The target was an archaeal pyridoxamine 5'-phosphate oxidase family protein.

Target sequence: MVGRMETQDNLRRFFSSQSLGVLATEGDGKPHTSLVAFAFTEDLKKIIFATTRASRKCSNIIFNPNVAMLVDNRVNTIMDFKDAMAVTALGKAREPKGVEREGLLRLYMERHDYLGDFAESPTIALLVIDVEMYNIVTRFQRVLELKMHG

Starting binder sequence: SSDELYKASIEFLKRLLKKLKKMLKELKKAQKKAKKSNGSGFDFGDGSGDSIEKLKKSALLLAFFILQNFQDIEAADDPELFDAVYEALEKISQ

Co-folded model of the target and the binder:
């Protein structure tokens, strides 16, 4: 319990310090990666991002909801020895609707207001990852697994 | 149809490019104003530096959104759009 809560606090601070993640999706047996600006829920169970509906990532998710998102803070300097952290979130992506969508969009816009009024465009898909597990790599620790479903 | 969604998405990204250009004009204006008020020359203790950095971050994220989604649509054969986004990124990084 204590170690889990400290890990979650560290992860929240890390996510708060990062704006972009690398989203991995799959279509027709082929991996695809792209940069997305992301938000997250305080309980770390959901990650939110926006994309155009015509995008390959959106098309891939419709047919295979299994996704990964990598977030790291490496700057490829010697300072990484002290502060480097890399996190992979594994889960399933879906398009939220109704009241859930409204709440998640508000959370996303609190972190990322660059779309402005365009965020309501029917061309934009707001997507949420229901996170199943985090794999966390730090300078001083082995890979940590943090399961979010239980 | 998929052709209609595709075309609408390209037009949408071009409208976002116009927003990006507006944000860059605002950034340039804010940077000039900050320089004129730099009697000390070293510190923006009035919070104007935070506003400039927030605008830079927002512009950078919008530029990345446009680039990633345009390339991802497979209709990324508009060199003027690509040139405009890359020029914006270079201006932000200065």
């Amino acid at each position: 319990m204590v170690g889990r809560m400290e890990t979650q606090d560290n992860l929240r601070r890390f996510f708060s310090s990062q704006s972009l993640g690398v989203l991995a999706t799959e279509g027709d047996g082929k991996p695809h990666t792209s940069l997305v600006a992301f938000a997250f829920t305080e309980d770390l169970k959901k990650i939110i991002f926006a994309t155009t509906r015509a995008s390959r990532k959106c098309s891939n998710i419709i047919f295979n909801p299994n996704v990964a998102m990598l977030v790291d803070n490496r700057v490829n300097t010697i300072m990484d020895f002290k502060d480097a952290m890399a996190v992979t979130a594994l889960g399933k992506a879906r398009e939220p609707k109704g009241v859930e969508r409204e709440g998640l969009l508000r959370l996303y816009m609190e972190r990322h207001d660059y779309l402005g009024d365009f965020a309501e465009s029917p061309t934009i898909a707001l997507l949420v990852i229901d996170v199943e597990m985090y794999n966390i790599v730090t300078r001083f620790q082995r890979v940590l697994e943090l399961k979010m479903h239980g | 149809s998929s052709d209609e969604l595709y075309k609408a998405s390209i037009e949408f990204l071009k409208r976002l490019l116009k927003k990006l250009k507006k944000m860059l004009k605002e950034l340039k204006k804010a940077q000039k104003k900050a320089k004129k008020s730099n009697g000390s020359g070293f510190d923006f203790g009035d919070g104007s530096g935070d506003s400039i950095e927030k605008l830079k971050k927002s512009a950078l994220l919008l530029a990345f959104f446009i680039l990633q989604n345009f390339q991802d649509i497979e209709a990324a054969d508009d060199p003027e759009l690509f040139d405009a986004v890359y020029e914006a990124l270079e201006k932000i990084s200065q």

All structures and changes in binding described here were predicted by computation, and none was measured.

## Variant 1: Lys57 to Ile

Binder Lys57, on helix 2, hydrogen-bonded to target Ser19 and was changed to Ile. The variant came out behind in the prediction, so the starting design remained the baseline. Ile57 made no lasting contact, and neighbouring binder residues lost a hydrogen bond to target Asp113 and some packing against Tyr114. A nonpolar side chain probably suited this polar spot poorly.

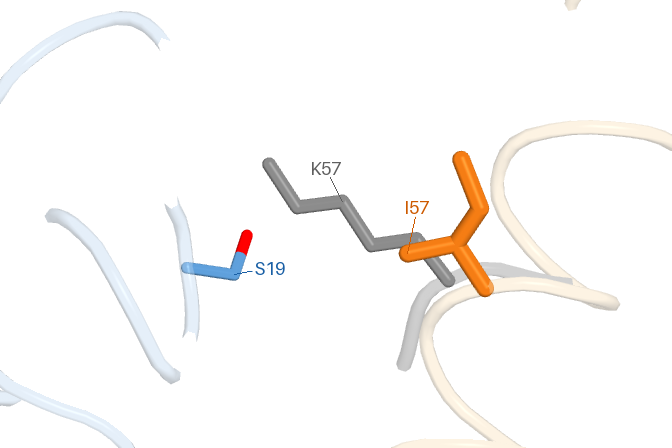
Binder Lys57 to Ile beside target Ser19, with the old side chain in gray, the new one in orange and the target in blue. Here and below, any dashes link polar atoms that lie close in one sampled model; the discussion ignores those that don't recur across predictions.

## Variant 2: Positions 12, 58 and 74

The binder received Phe12 to Leu, Ser58 to Asp and Glu74 to Pro. On helix 1, Phe12 had rested against target Phe118, Ser121, Thr123 and Ile124. Ser58 had hydrogen-bonded to target Asp113, and loop residue Glu74 had formed a salt bridge with target Arg56.

The calculation favored this variant, which became the baseline. Leu12 still met target Phe118 and Ile124, Asp58 lay against target Tyr114 but near the like charge of Asp113, and Pro74 only grazed the surface. With a salt bridge gone and a possible repulsion added, the contacts did not explain the gain.

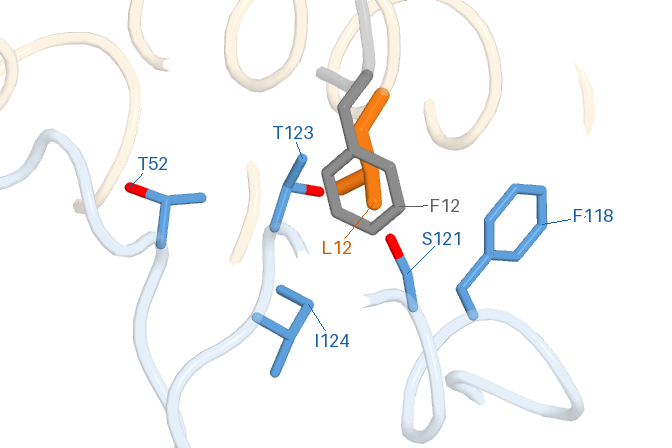
Binder Phe12 to Leu, with target Phe118, Ser121, Thr123 and Ile124.

## Variant 3: Positions 57, 69 and 74

The binder substitutions were Lys57 to Pro, Asn69 to Trp and Pro74 to Ser. Lys57 had hydrogen-bonded to target Ser19, and Asn69, on helix 2, to target Thr51 and Thr52. Pro74 had brushed target Ala54 and Arg56.

This combination came out far behind in the prediction and was dropped. Trp69 spread from the threonines to target Phe118 and Ile124 without hydrogen-bonding, while Pro57 and Ser74 held no contact. The missing bonds, or the strain of proline in a helix, could have been responsible.

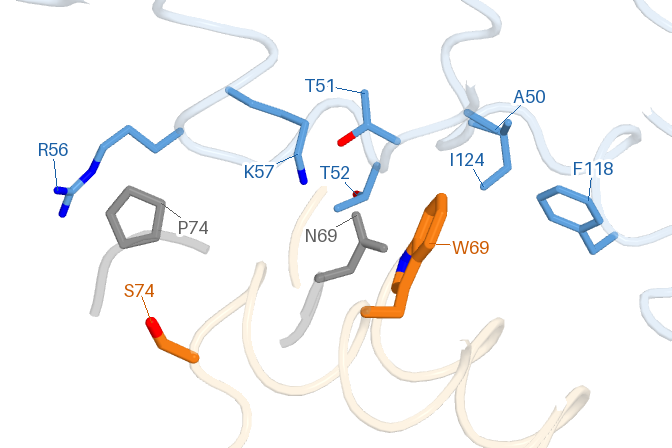
Binder Asn69 to Trp and Pro74 to Ser, with target Thr51, Thr52, Arg56 and Phe118.

## Variant 4: Asn69 to Glu

Binder Asn69, hydrogen-bonded to target Thr51 and Thr52, was changed to Glu. The substitution was favored by the calculation and entered the baseline. Glu69 kept those bonds, including one to the Thr52 backbone, and added a salt bridge with target Lys57. That charge pairing probably outweighed losses elsewhere, such as the bond from binder Gln68 to the backbone of target Leu35.

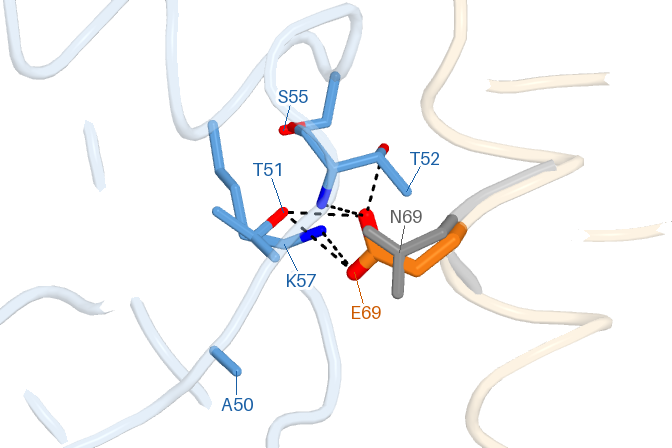
Binder Asn69 to Glu, with target Thr51, Thr52 and Lys57.

## Variant 5: Positions 6, 12, 61 and 62

This binder carried Tyr6 to His, Leu12 to Gln, Leu61 to Ala and Leu62 to His. Tyr6 had scarcely reached target Ala54, whereas Leu12 had packed against target Phe118, Thr123 and Ile124. Leu61 and Leu62 had shared target Tyr114, with Leu61 also covering Ser19 and Leu20.

The calculation disfavored the set, and the baseline stood. Gln12 touched only target Ser121 and Ala61 only Tyr114, while both histidines kept their predecessors' contacts. Reduced hydrophobic coverage was a plausible cause, though no substitution was tested alone.

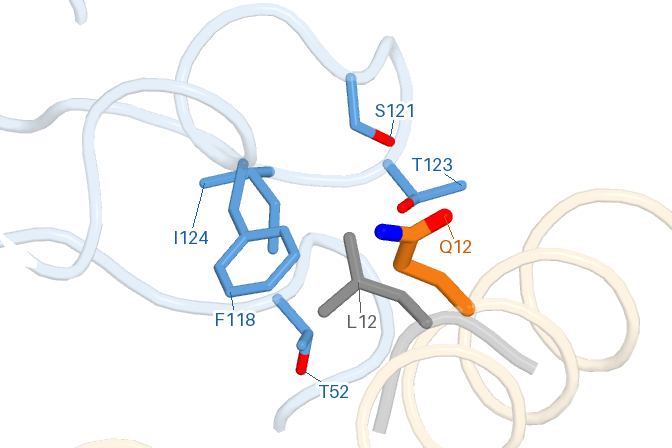
Binder Leu12 to Gln, with target Phe118, Ser121, Thr123 and Ile124.

## Variant 6: Ser9 to Thr

Binder Ser9, which lay against target Thr52, became Thr. The variant came out level with the baseline in the prediction and was not kept. Thr9 also reached target Ala54, but binder Leu12 lost target Thr123, so small shifts may have cancelled.

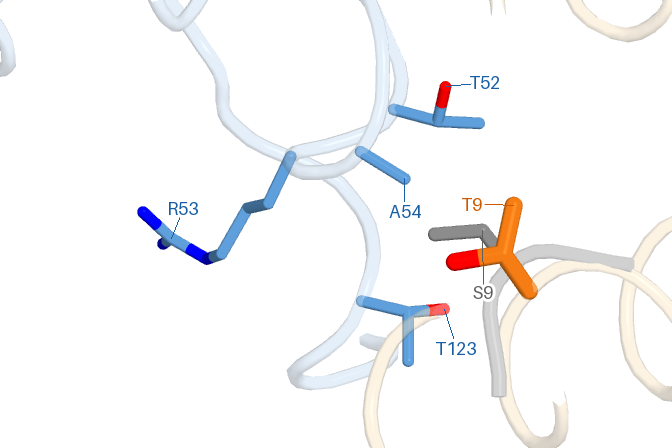
Binder Ser9 to Thr, with target Thr52, Ala54 and Thr123.

## Variant 7: Positions 15, 21 and 84

Arg15 to Glu, Lys21 to Glu and Ala84 to Lys altered the binder's charges. Of the old residues, only Arg15 had steadily touched the target, at Phe118.

The calculation showed no clear preference, leaving the baseline in place. Glu15 still met target Phe118, which suggested that this contact relied on side-chain carbons more than charge. Binder Lys57 lost its bond to target Ser19, so that bond alone seemed insufficient to explain variant 1.

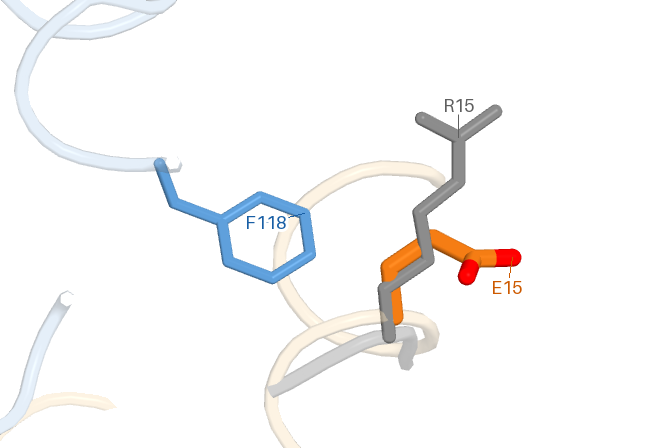
Binder Arg15 to Glu beside target Phe118.

## Variant 8: Positions 12, 19 and 69

Leu12 to Tyr, Lys19 to Met and Glu69 to Ser were combined in the binder. Leu12 had contacted target Phe118, Thr123 and Ile124, and Lys19 had lain along target Tyr114 and Phe118. Glu69 had engaged target Thr51, Thr52 and Lys57.

Strongly disfavored by the calculation, the variant was discarded. Tyr12 met target Ser121 and Ile124, and Met19 met target Leu115 and Gly116, both leaving Phe118. Ser69 lost the hydrogen bonds and salt bridge, presumably being too short and uncharged. Disruption of either patch could have contributed.

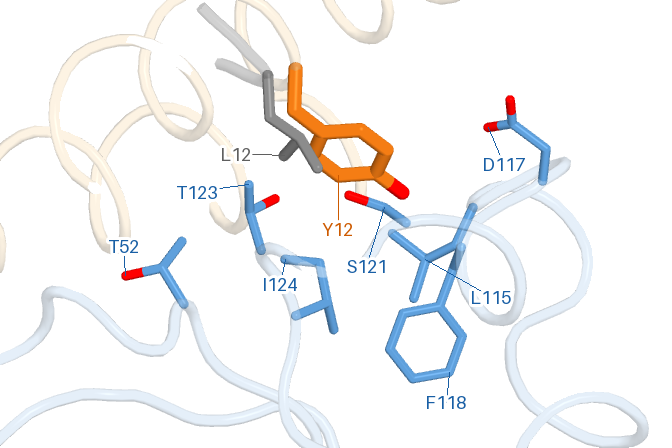
Binder Leu12 to Tyr, with target Phe118, Ser121 and Ile124.

## Variant 9: Positions 5, 19 and 65

The binder took Leu5 to Arg, Lys19 to Glu and Phe65 to His. The old residues had touched, respectively, target Arg53, target Tyr114 and Phe118, and target Leu115 and Ile124.

In the prediction this variant came out behind, and it was set aside. Arg5 lay against target Arg53 and Ala54, Glu19 disengaged, and His65 met target Leu115 and Phe118. Possible costs included neighbouring positive charges, lost packing along helix 1 and a polar ring on a hydrophobic surface.

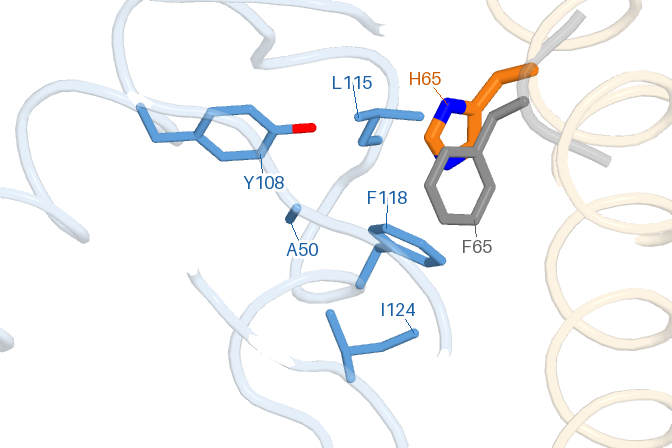
Binder Phe65 to His, with target Leu115, Phe118 and Ile124.

## Variant 10: Positions 12, 61, 73 and 74

Here the binder carried Leu12 to Tyr, Leu61 to Asp, Ile73 to His and Pro74 to Val. Leu12 had covered the patch around target Phe118, and Leu61 had spanned target Ser19, Leu20 and Tyr114. Ile73 had rested on target Ala54, which Pro74 brushed.

The variant came out far behind in the prediction and was not retained. Tyr12 nevertheless hydrogen-bonded to the backbone of target Phe118, and His73 to target Thr52 and the Ser55 backbone. Val74 made no lasting contact, and Asp61 kept only target Tyr114. The new bonds may not have repaid the cost of removing water from polar groups and replacing a packed leucine with a charge.

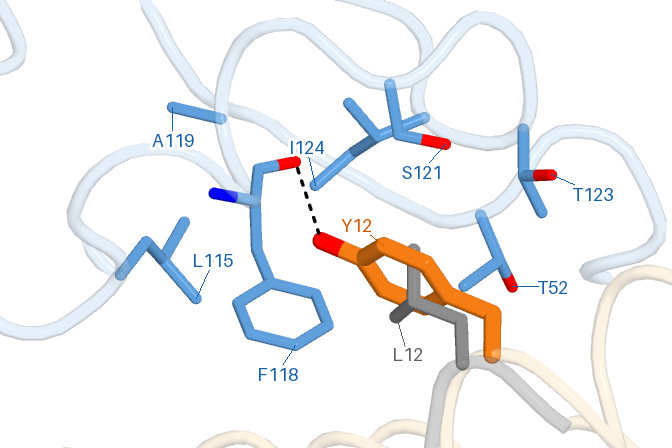
Binder Leu12 to Tyr, with target Thr52, Phe118, Ser121, Thr123 and Ile124.

## Variant 11: Positions 9, 16, 34 and 68

The binder substitutions were Ser9 to Thr, Leu16 to Met, Ala34 to Phe and Gln68 to Asn. Ser9 had touched target Thr52, Leu16 target Leu115 and Phe118, and Gln68 target Ser34 and Leu35. Binder Ala34 had no steady partner on the target.

This variant came out ahead in the prediction, and all four substitutions joined the baseline. Thr9 added target Ala54, Met16 kept Phe118, Asn68 kept Leu35, and Phe34 stayed out of contact. Binder Lys19 gained a hydrogen bond to the backbone of target Tyr114. Helix 1 may have settled more favorably, but no single substitution could be credited, and Thr9 alone had been neutral.

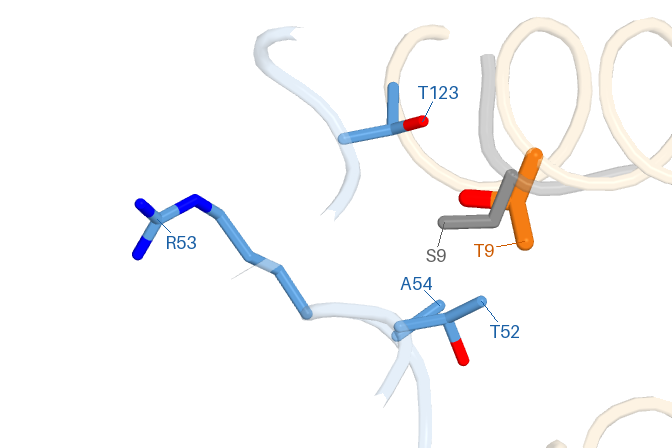
Binder Ser9 to Thr, with target Thr52, Arg53, Ala54 and Thr123.

## Variant 12: Leu62 to Met

Binder Leu62, in contact with target Tyr114, was replaced by Met. The calculation neither favored nor disfavored it, so Leu stayed. Met62 additionally reached target Leu115 and Phe118, a gain perhaps offset by losses along helix 1, including the new hydrogen bond from binder Lys19.

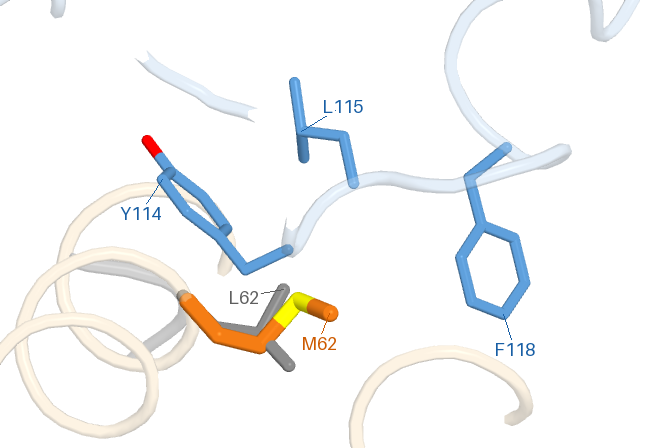
Binder Leu62 to Met, with target Tyr114, Leu115 and Phe118.

## Variant 13: Phe65 to Val

Binder Phe65, seated against target Leu115 and Ile124, became Val. The two designs came out about even in the prediction, and the baseline was retained. Val65 met target Leu115 and Phe118, suggesting that a smaller nonpolar side chain could stand in for the aromatic ring.

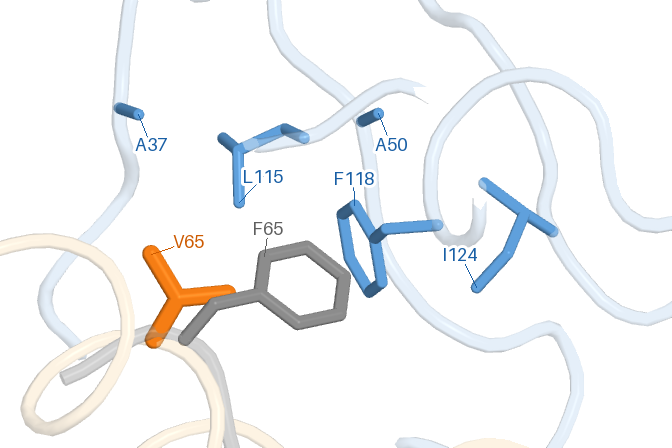
Binder Phe65 to Val, with target Leu115, Phe118 and Ile124.

## Variant 14: Asn68 to Asp

Binder Asn68, which touched target Leu35, was changed to Asp. Predicted binding was essentially unchanged, and Asn was kept. Asp68 preserved the contact, probably because the two side chains were so similar in shape.

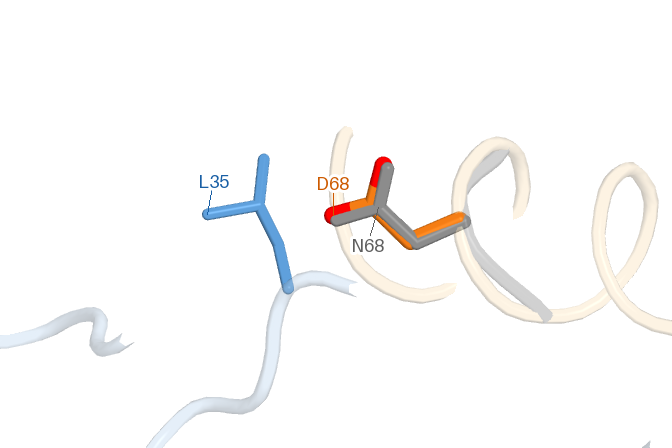
Binder Asn68 to Asp beside target Leu35.

## Variant 15: Lys57 to His

Binder Lys57, by now only skimming target Ser19, was replaced by His. The variant drew level in the prediction and did not displace the baseline. His57 restored the hydrogen bond to target Ser19, again implying that this bond mattered little by itself.

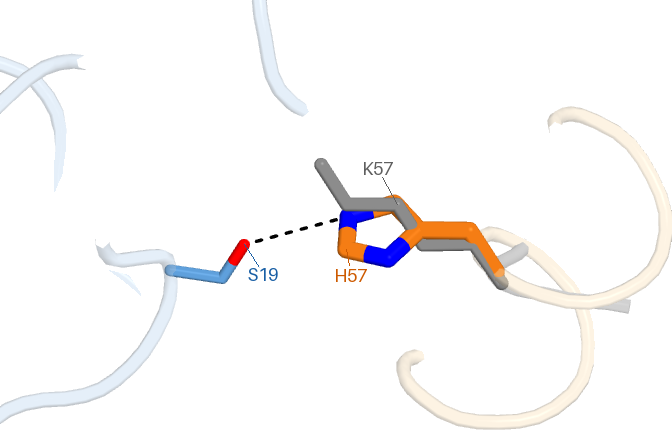
Binder Lys57 to His beside target Ser19.

## The resulting design

Variant 11 was the best overall and came out far ahead of the start in the prediction, with a confidently modelled interface. It carried Ser9 to Thr, Phe12 to Leu, Leu16 to Met, Ala34 to Phe, Ser58 to Asp, Gln68 to Asn, Asn69 to Glu and Glu74 to Pro.

Final binder sequence: SSDELYKATIELLKRMLKKLKKMLKELKKAQKKFKKSNGSGFDFGDGSGDSIEKLKKDALLLAFFILNEFQDIPAADDPELFDAVYEALEKISQ

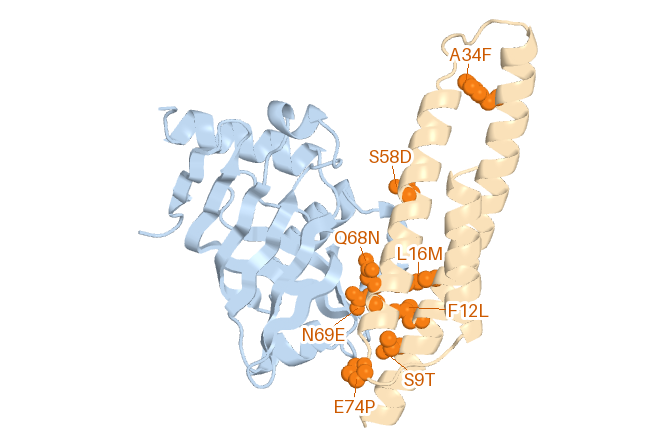
The final complex, with the target in pale blue, the binder in pale orange and side chains that differ from the start as orange spheres.

The predictions favored a binder that paired acidic anchors with a hydrophobic face. Binder Glu69, the only substitution to help in isolation, had the reach and charge to engage target Thr51, Thr52 and Lys57. Binder Asp72, never varied, bonded to target His32, Lys57 and the Arg56 backbone. The favored designs placed nonpolar side chains at binder positions 12, 16, 61, 62 and 65, over target Leu20, Tyr114, Leu115, Phe118 and Ile124. Met was tolerated at 62 and Val at 65, while binder Lys19 bordered this patch.

The calculation disfavored Ile at binder position 57, as well as combinations that put polar groups at 12, 61, 62 or 65, Trp or Ser at 69, or Pro within helix 2, although individual blame in those combinations remained uncertain. Extra contacts or hydrogen bonds did not by themselves improve predicted binding.